Fitting an antibody to the nucleoid-associated protein GOX0603

How does an antibody grip a surface that offers so few large side chains at its center? This site on GOX0603, from Gluconobacter oxydans, has a small glycine and alanine loop, with leucines nearby and several aspartates around them. A binder has to cover the greasy parts while finding partners for charges and exposed backbone.

The target: MKNLAGLMKQASQMQAKMEAAQSNLASLIVDGSAGAGLVTVKLTGKGEMRDLKIDPQLADPSDIETLQDLIVAAYTDAKTKAEAASSEAMRDVTGGLDLPAGLKLPF

The starting antibody Fv: VH: EVQLVESGPGLVKPSETLSLTCTVSRFTSKLDLWTWIRQPPGKGLEWIGGIFLGGRTDYSSWAKSRVTISVDTSKNQFSLKLSSVTAADTAVYYCARAVFDVWSPGLRFDLWGQGTLVTVSS VL: DIQMTQSPSSLSASVGDRVTITCQSIKSIGIVFSGWYQQKPGKAPKLLIYEADKLQSGVPSRFSGSGSGTDFTLTISSLQPEDFATYYCAGTLYNSAPATFGQGTKVEIK

Co-folded model of the target and the binder:
């Protein structure tokens, strides 16, 4: 009962940290850019796109491929930042756990 | 081999407009940024602003109210106008090409003109 | 606005010395490191290193760069007579074109 009560308290604390981390990521905005700002995107920390801006000079019917490449590059840039933010938030949640003896996280 | 050459008056009176032209041997990708950078005597480099061939401009925060950069692709030229000059605007002015890779957001200034000194004096 | 701070402001060194120059972004907003530039008196700057560690074409291999985040380093492994110059770092704002240069580091003969 003492070990079980302590484990239940730790589980509750982890759940609270996880919910806070998820809420923070959902409201966090990361910016992605390509072409020195010719294309910019905004994603949430959870990877939801909130904005896409394209410089009008890229609106060229004879060269759609450049526009497509820059959009993908800007998104990829923002996604990398969102993943870094998510990874950092997850380290904070798991790094604060006081695990019972014999219970370990994968690596 | 792309070459850049600055030209314009070397002396400008206070409160007037400094006007320079950069002649390029040829413009390159529409993704390249054509920039102006200055260096006051004995001081460091200061980025002013730049223009894409499509007409989009970006300026340093101090430059936004005083600087206009324009491009004329038919003449292979881009230009700088800096209004209301003072002695603090005395500098060597460089034009430069800034490039980037599609998959990297960083700019690099890989080609520079030789520079032209502009003195602001009565 | 972006601020790039170089250290030291100047240094004296002999031919053959290993030279290290640092550049730090003071602002926490996303700055993309633009590179390292060399300038000799009366000449235009020349790009040496871009993207922190990539050597520009035609630049001798004794030049190298490193760093990430807010801290970047230029290293000259064995200083040559033609390397006495002023060195600048530069960064660009993340979602636009504006750039900022460091204040410069003058490398002088000892």
């Amino acid at each position: 009962m003492k070990n079980l009560a302590g484990l239940m308290k730790q589980a509750s604390q982890m759940q609270a940290k996880m919910e806070a981390a998820q809420s923070n990521l959902a409201s966090l905005i990361v910016d992605g850019s390509a072409g020195a700002g010719l294309v910019t995107v905004k994603l949430t920390g959870k990877g939801e796109m909130r904005d896409l801006k394209i410089d009008p000079q890229l609106a060229d019917p004879s060269d759609i491929e450049t526009l497509q490449d820059l959009i993908v590059a800007a998104y990829t840039d923002a996604k990398t930042k969102a993943e870094a933010a998510s990874s950092e938030a997850m380290r904070d949640v798991t790094g604060g756990l006081d695990l019972p003896a014999g219970l370990k996280l994968p690596f | 081999e792309v070459q850049l050459v600055e030209s314009g008056p070397g002396l400008v009176k206070p409160s007037e407009t400094l006007s320079l032209t950069c002649t390029v041997s040829r413009f390159t990708s529409k993704l390249d940024l054509w920039t102006w950078i200055r260096q006051p005597p004995g001081k460091g480099l200061e980025w002013i602003g730049g223009i894409f061939l499509g007409g989009r401009t970006d300026y340093s925060s101090w430059a936004k109210s005083r600087v206009t950069i324009s491009v004329d692709t038919s003449k292979n030229q881009f230009s700088l106008k800096l209004s209301s000059v003072t002695a603090a605007d005395t500098a060597v002015y460089y034009c430069a090409r800034a490039v980037f890779d599609v998959w990297s957001p960083g700019l690099r200034f890989d080609l520079w003109g030789q520079g032209t000194l502009v003195t602001v004096s009565s | 606005d972006i601020q790039m701070t170089q250290s030291p402001s100047s240094l004296s060194a002999s031919v053959g010395d290993r030279v290290t120059i640092t550049c730090q972004s003071i602002k926490s907003i996303g700055i993309v490191f633009s590179g390292w530039y060399q300038q000799k008196p009366g000449k235009a700057p020349k790009l040496l290193i871009y993207e922190a560690d990539k050597l520009q074409s035609g630049v001798p291999s004794r030049f190298s760069g490193s760093g990430s985040g807010t801290d970047f380093t230029l290293t000259i492994s064995s200083l040559q007579p033609e390397d006495f110059a002023t060195y600048y770092c530069a960064g660009t704002l993340y979602n636009s074109a504006p750039a900022t240069f460091g204040q410069g580091t003058k490398v002088e003969i000892k």

All structures and binding changes here were computed, not measured in the lab. Residues marked heavy or light belong to the antibody, and all others to the target. Numbering runs sequentially along each chain, without an antibody scheme. Each variant was built on, and compared with, the best design so far, called the current lead.

1. Valine in place of heavy Leu31, tyrosine in place of heavy Phe52 and isoleucine in place of heavy Phe100 reduced predicted binding. The original side chains had rested against Thr66, Leu38 and Gly35, respectively. The variant could not be placed reliably, leaving the cause unclear.

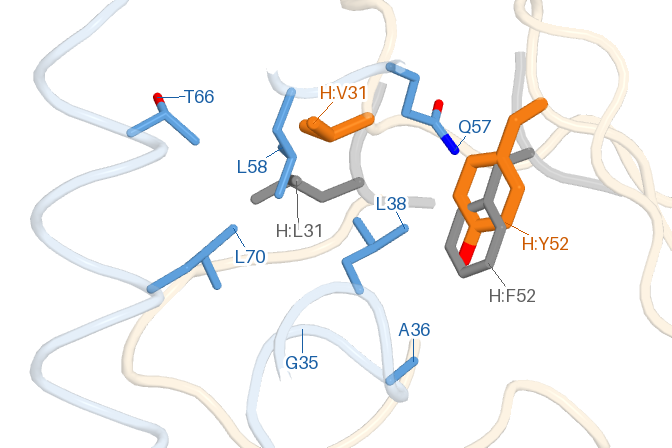
Tyrosine for heavy Phe52 and valine for heavy Leu31 near target Leu38 and Thr66, with old side chains gray, new ones orange and target residues blue. The close-ups each come from a single predicted structure, whose polar contacts are dashed; the text counts only contacts that most of the models share.

2. With arginine in place of heavy Lys30 and threonine in place of light Ser96, predicted binding was essentially unchanged. The lysine had formed salt bridges with Asp60 and Asp63, while the serine grazed Ala36 and Gly37. Both swaps were conservative, but the new contacts were uncertain, and the starting design stayed in front.

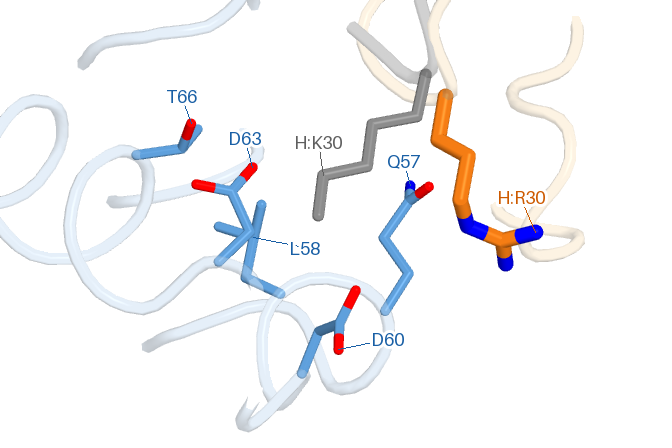
Arginine for heavy Lys30 beside target Asp60 and Asp63.

3. Tyrosine in place of heavy Arg56 and histidine in place of light Tyr94 ranked lower. The arginine had paired with Asp55 and hydrogen-bonded to the Gly37 backbone, while Tyr94 had bonded to Ser33, Asp77 and Lys81. No dependable structure emerged, but lost charge and shorter reach were plausible costs.

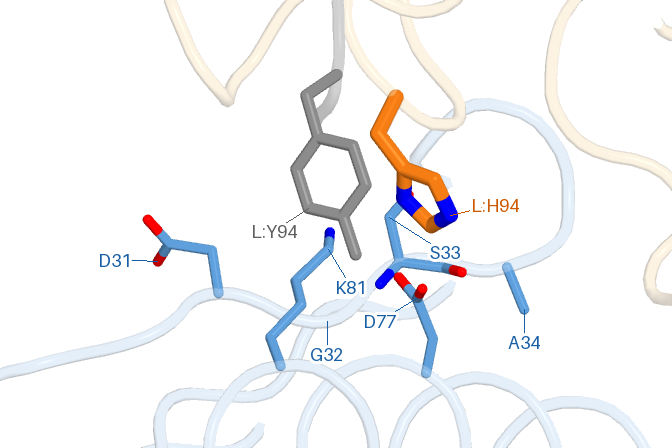
Histidine for light Tyr94, overlaid on the earlier pose near target Ser33, Asp77 and Lys81.

4. Tryptophan in place of heavy Phe52, asparagine in place of heavy Phe100 and threonine in place of light Ser96 improved predicted binding. The larger ring still lay against Leu38, and the threonine only brushed Ala36. The asparagine kept contact with Gly35 and added a hydrogen bond to its backbone, something phenylalanine's side chain cannot offer. That may have helped, though the swaps were not separated. All three entered the current lead.

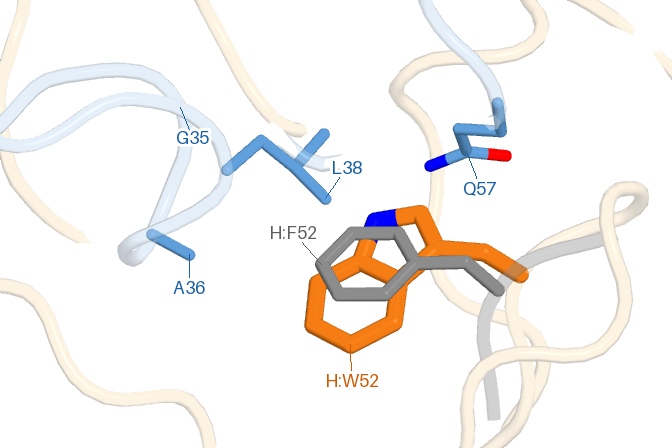
Tryptophan for heavy Phe52 next to target Leu38 and Gln57.

5. Phenylalanine in place of both heavy Trp52 and heavy Asn100, with glycine in place of light Ala97, ranked far lower. This took away the larger ring at Leu38 and the amide that bonded to Gly35. Ala97 had only skimmed Ala36, but glycine may have loosened its loop. The binding arrangement was unresolved.

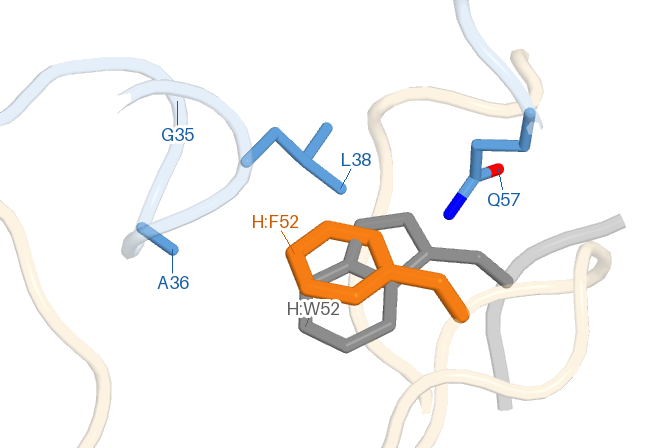
Phenylalanine for heavy Trp52 near target Ala36 and Leu38.

6. Arginine in place of heavy Lys30, phenylalanine in place of heavy Trp52 and proline in place of light Val32 were together expected to hurt. The arginine held Asp63 and reached the Gln57 backbone, but gave up Asp60 and Thr66. Phenylalanine still met Leu38, although heavy Arg56 no longer did. Light position 32 had no lasting contact either way.

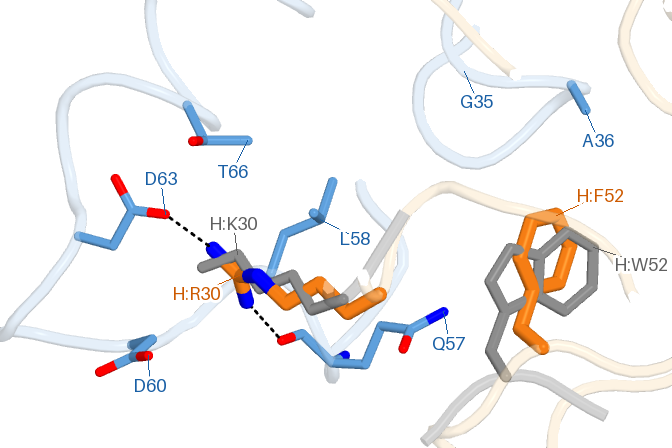
Arginine for heavy Lys30 and phenylalanine for heavy Trp52 among target Gln57, Asp60 and Asp63.

7. Methionine in place of heavy Gly54, glutamate in place of heavy Arg56 and lysine in place of light Tyr94 sharply reduced predicted binding. No trustworthy complex was obtained. Glutamate would probably repel Asp55, the arginine's former partner. Methionine added bulk where glycine's backbone had bonded to Gln57, and lysine removed the ring lying against Asp77 and Lys81.

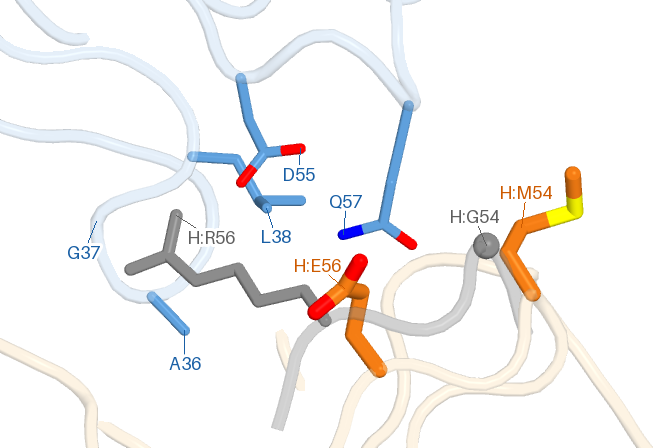
Glutamate for heavy Arg56 and methionine for heavy Gly54 near target Asp55 and Gln57.

8. With glutamine in place of light Thr92 and valine in place of light Pro98, predicted binding improved greatly. Neither old residue had touched the target consistently, and of the new ones only the glutamine grazed Ala36. Nearby, light Tyr94 gained a hydrogen bond to the Asp31 backbone, so the benefit may have come indirectly, through a reshaped loop. Both swaps were carried forward.

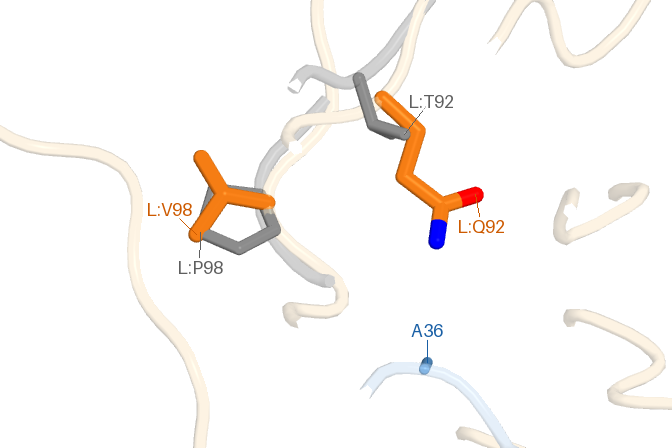
Glutamine for light Thr92 and valine for light Pro98, with target Ala36.

9. Phenylalanine in place of heavy Asn100 and isoleucine in place of light Tyr94 ranked much lower. The phenylalanine covered Gly35 and reached Leu70, but lost the hydrogen bond. Isoleucine bonded to Ser33 through its own backbone and let go of Asp31, Asp77 and Lys81, while heavy Lys30 slipped off Thr66. Nonpolar side chains seemed poor substitutes for these polar links.

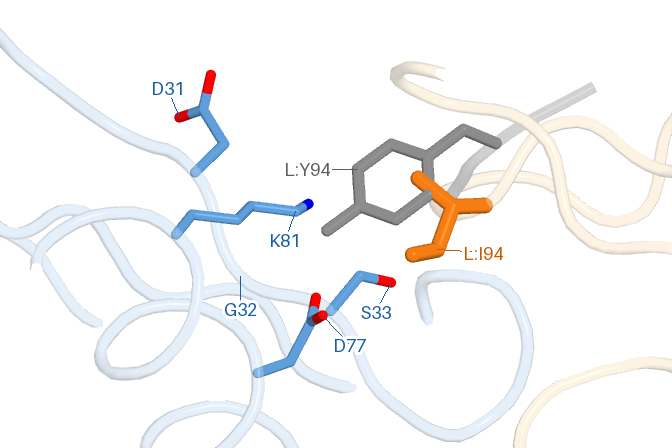
Isoleucine for light Tyr94 facing target Asp31, Ser33, Asp77 and Lys81.

10. Predicted binding fell with arginine in place of heavy Lys30, leucine in place of light Gln92 and aspartate in place of light Thr96. The arginine kept Asp63 and traded Asp60 and Thr66 for Gln57 and Leu58. Leucine lost the faint touch on Ala36, and aspartate brought negative charge toward an acidic site. Hydrogen bonds from heavy Arg56 to Gly37 and from light Tyr94 to Asp31 also disappeared, possibly contributing.

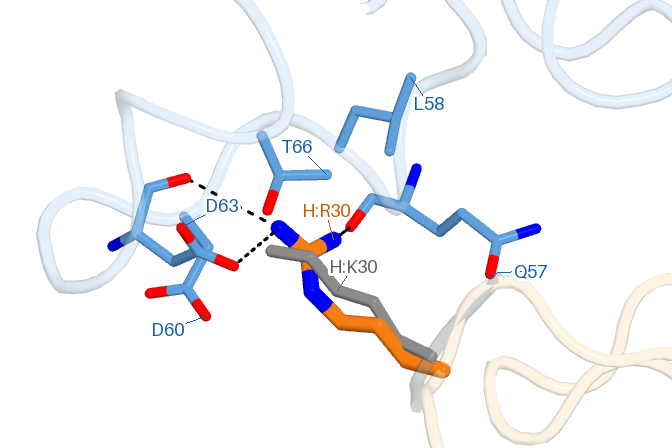
Arginine for heavy Lys30 amid target Gln57, Leu58, Asp60 and Asp63.

11. Valine in place of both heavy Trp52 and heavy Asn100, with threonine in place of heavy Gly54, was expected to hurt badly. The threonine added hydrogen bonds to Gln57. However, Val52 fell short of Leu38 and Gln57, and Val100 touched Gly35 without bonding to it. Heavy Arg56 also lost Asp55, and heavy Leu107 left Ala36. These losses apparently outweighed the local gain.

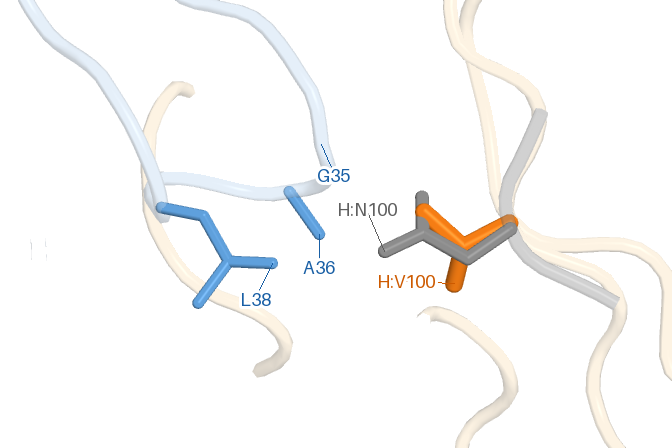
Valine for heavy Asn100 beside target Gly35, Ala36 and Leu38.

12. Proline in place of heavy Leu31, glycine in place of light Tyr94 and isoleucine in place of light Asn95 ranked far lower. The leucine had leaned on Thr66, and the asparagine had lightly touched the region around Ser33. The variant's position was uncertain, but glycine left no side chain to reach Asp77 and Lys81, a likely cost.

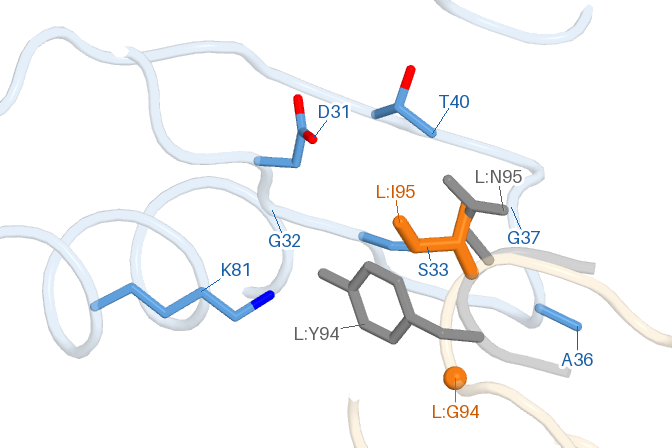
Glycine for light Tyr94 and isoleucine for light Asn95, overlaid on the earlier pose near target Ser33 and Lys81.

13. Asparagine in place of light Thr96 and glycine in place of light Ala97 reduced predicted binding. Both positions kept their glancing contacts with the Ala36 loop. Heavy Arg56 came off Leu38, but backbone hydrogen bonds to Gln57 and Ser33 appeared elsewhere, so the contacts gave no clear explanation.

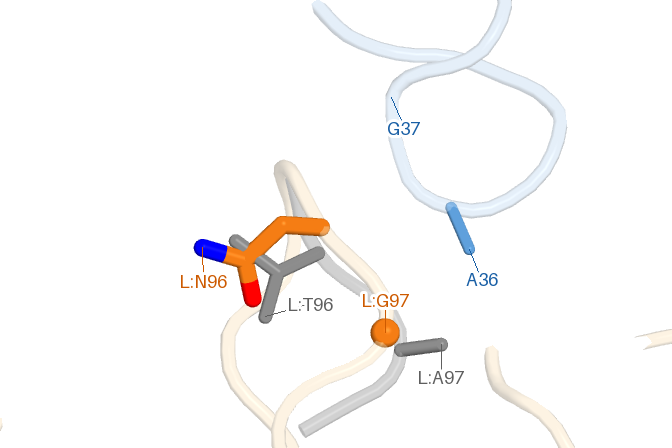
Asparagine for light Thr96 and glycine for light Ala97 by target Ala36 and Gly37.

14. With arginine in place of heavy Lys30 and isoleucine in place of light Thr96, predicted binding dropped steeply. Arginine again exchanged Asp60 and Thr66 for Gln57 and Leu58, isoleucine just reached Ala36, and heavy Arg56 lost Leu38. Since arginine had appeared in variant 2 without a net penalty, it could not simply be assigned the blame.

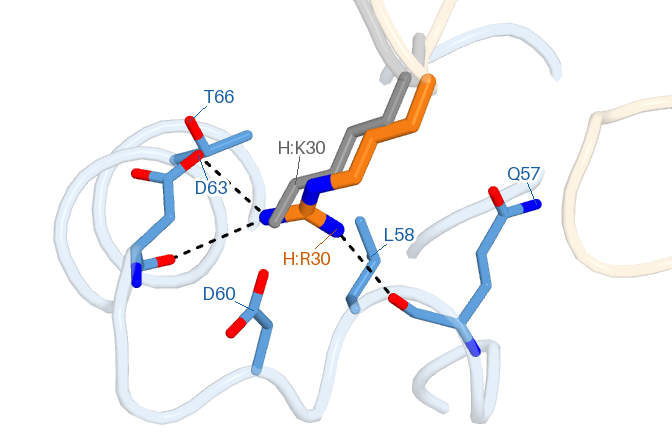
Arginine for heavy Lys30 near target Gln57, Leu58, Asp60 and Asp63.

15. Alanine in place of heavy Gly106, serine in place of light Ile29 and threonine in place of light Ala99 ranked higher. None of these positions held a regular target contact, before or after. Light Asn95, however, now settled against Ser33 and hydrogen-bonded to it, suggesting an adjustment of the loops. This variant became the current lead.

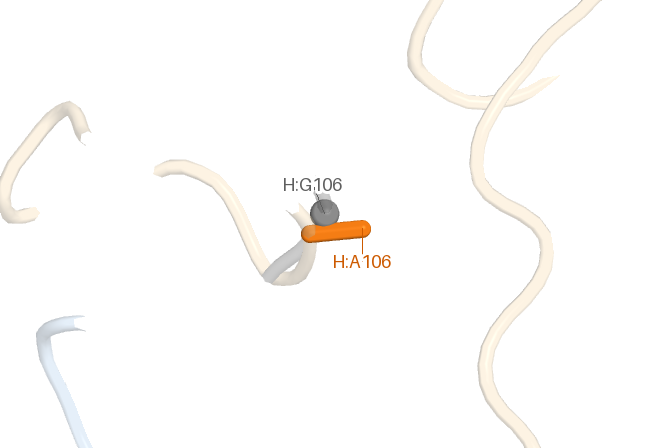
Alanine for heavy Gly106, with no target residue close enough to draw.

16. Asparagine in place of heavy Leu31, valine in place of heavy Arg56 and tryptophan in place of light Tyr94 greatly reduced predicted binding. No convincing fit was found. The swaps removed a nonpolar contact with Thr66 and Leu70, the charge facing Asp55, and the hydroxyl suited to Asp77 and Lys81. Any of these could have mattered.

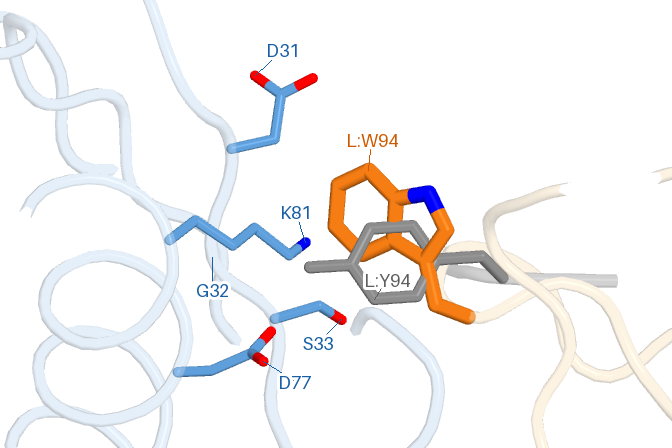
Tryptophan for light Tyr94, overlaid on the earlier pose near target Asp31, Asp77 and Lys81.

17. Proline in place of heavy Thr28, phenylalanine in place of heavy Asn100 and methionine in place of heavy Leu107 ranked lower. Heavy position 28 remained without a stable contact, and methionine covered Ala36 as leucine had. Phenylalanine again gained Leu70 at the price of the Gly35 hydrogen bond, the most visible candidate for the decline.

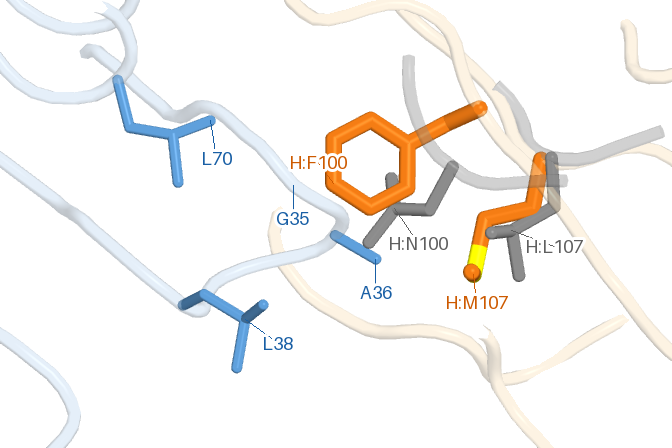
Phenylalanine for heavy Asn100 and methionine for heavy Leu107 near target Gly35, Ala36 and Leu70.

Variant 15 was the best overall, ranking far above the start with a confidently modelled interface. It carried heavy Trp52, Asn100 and Ala106, and light Ser29, Gln92, Thr96, Val98 and Thr99.

Its sequence: VH: EVQLVESGPGLVKPSETLSLTCTVSRFTSKLDLWTWIRQPPGKGLEWIGGIWLGGRTDYSSWAKSRVTISVDTSKNQFSLKLSSVTAADTAVYYCARAVNDVWSPALRFDLWGQGTLVTVSS VL: DIQMTQSPSSLSASVGDRVTITCQSIKSSGIVFSGWYQQKPGKAPKLLIYEADKLQSGVPSRFSGSGSGTDFTLTISSLQPEDFATYYCAGQLYNTAVTTFGQGTKVEIK

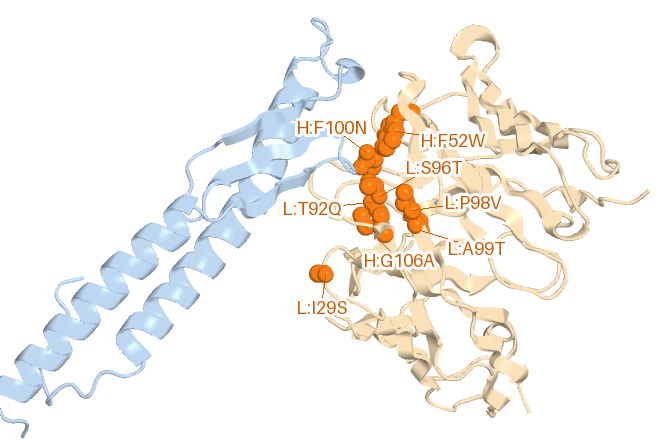
The whole final complex, with the target pale blue, the binder pale orange and side chains that differ from the start as orange spheres.

What does this target want? Swaps always came in groups, so preferences at single positions are inferences. At the central loop, the predictions favored a large aromatic against Ala36 and Leu38 (heavy Trp52), a small amide for the Gly35 backbone (heavy Asn100) and a nonpolar cover for Ala36 (heavy Leu107). Heavy Leu31, Val102 and Trp103 supplied nonpolar packing along the helix from Thr66 to Thr76, though the last two were never varied.

Around that center, the predictions favored positive charge, with heavy Lys30 at Asp60 and Asp63 and heavy Arg56 at Asp55. They also favored light Tyr94 linking the Asp31 and Ser33 backbone to Asp77 and Lys81, with light Asn95 bonding to Ser33. Loop positions with little direct contact were worth exploring, too. The changes to avoid, on these predictions, were replacing light Tyr94, removing the charge of heavy Arg56, shrinking heavy Leu31 or Trp52, and trading heavy Asn100 for a nonpolar side chain.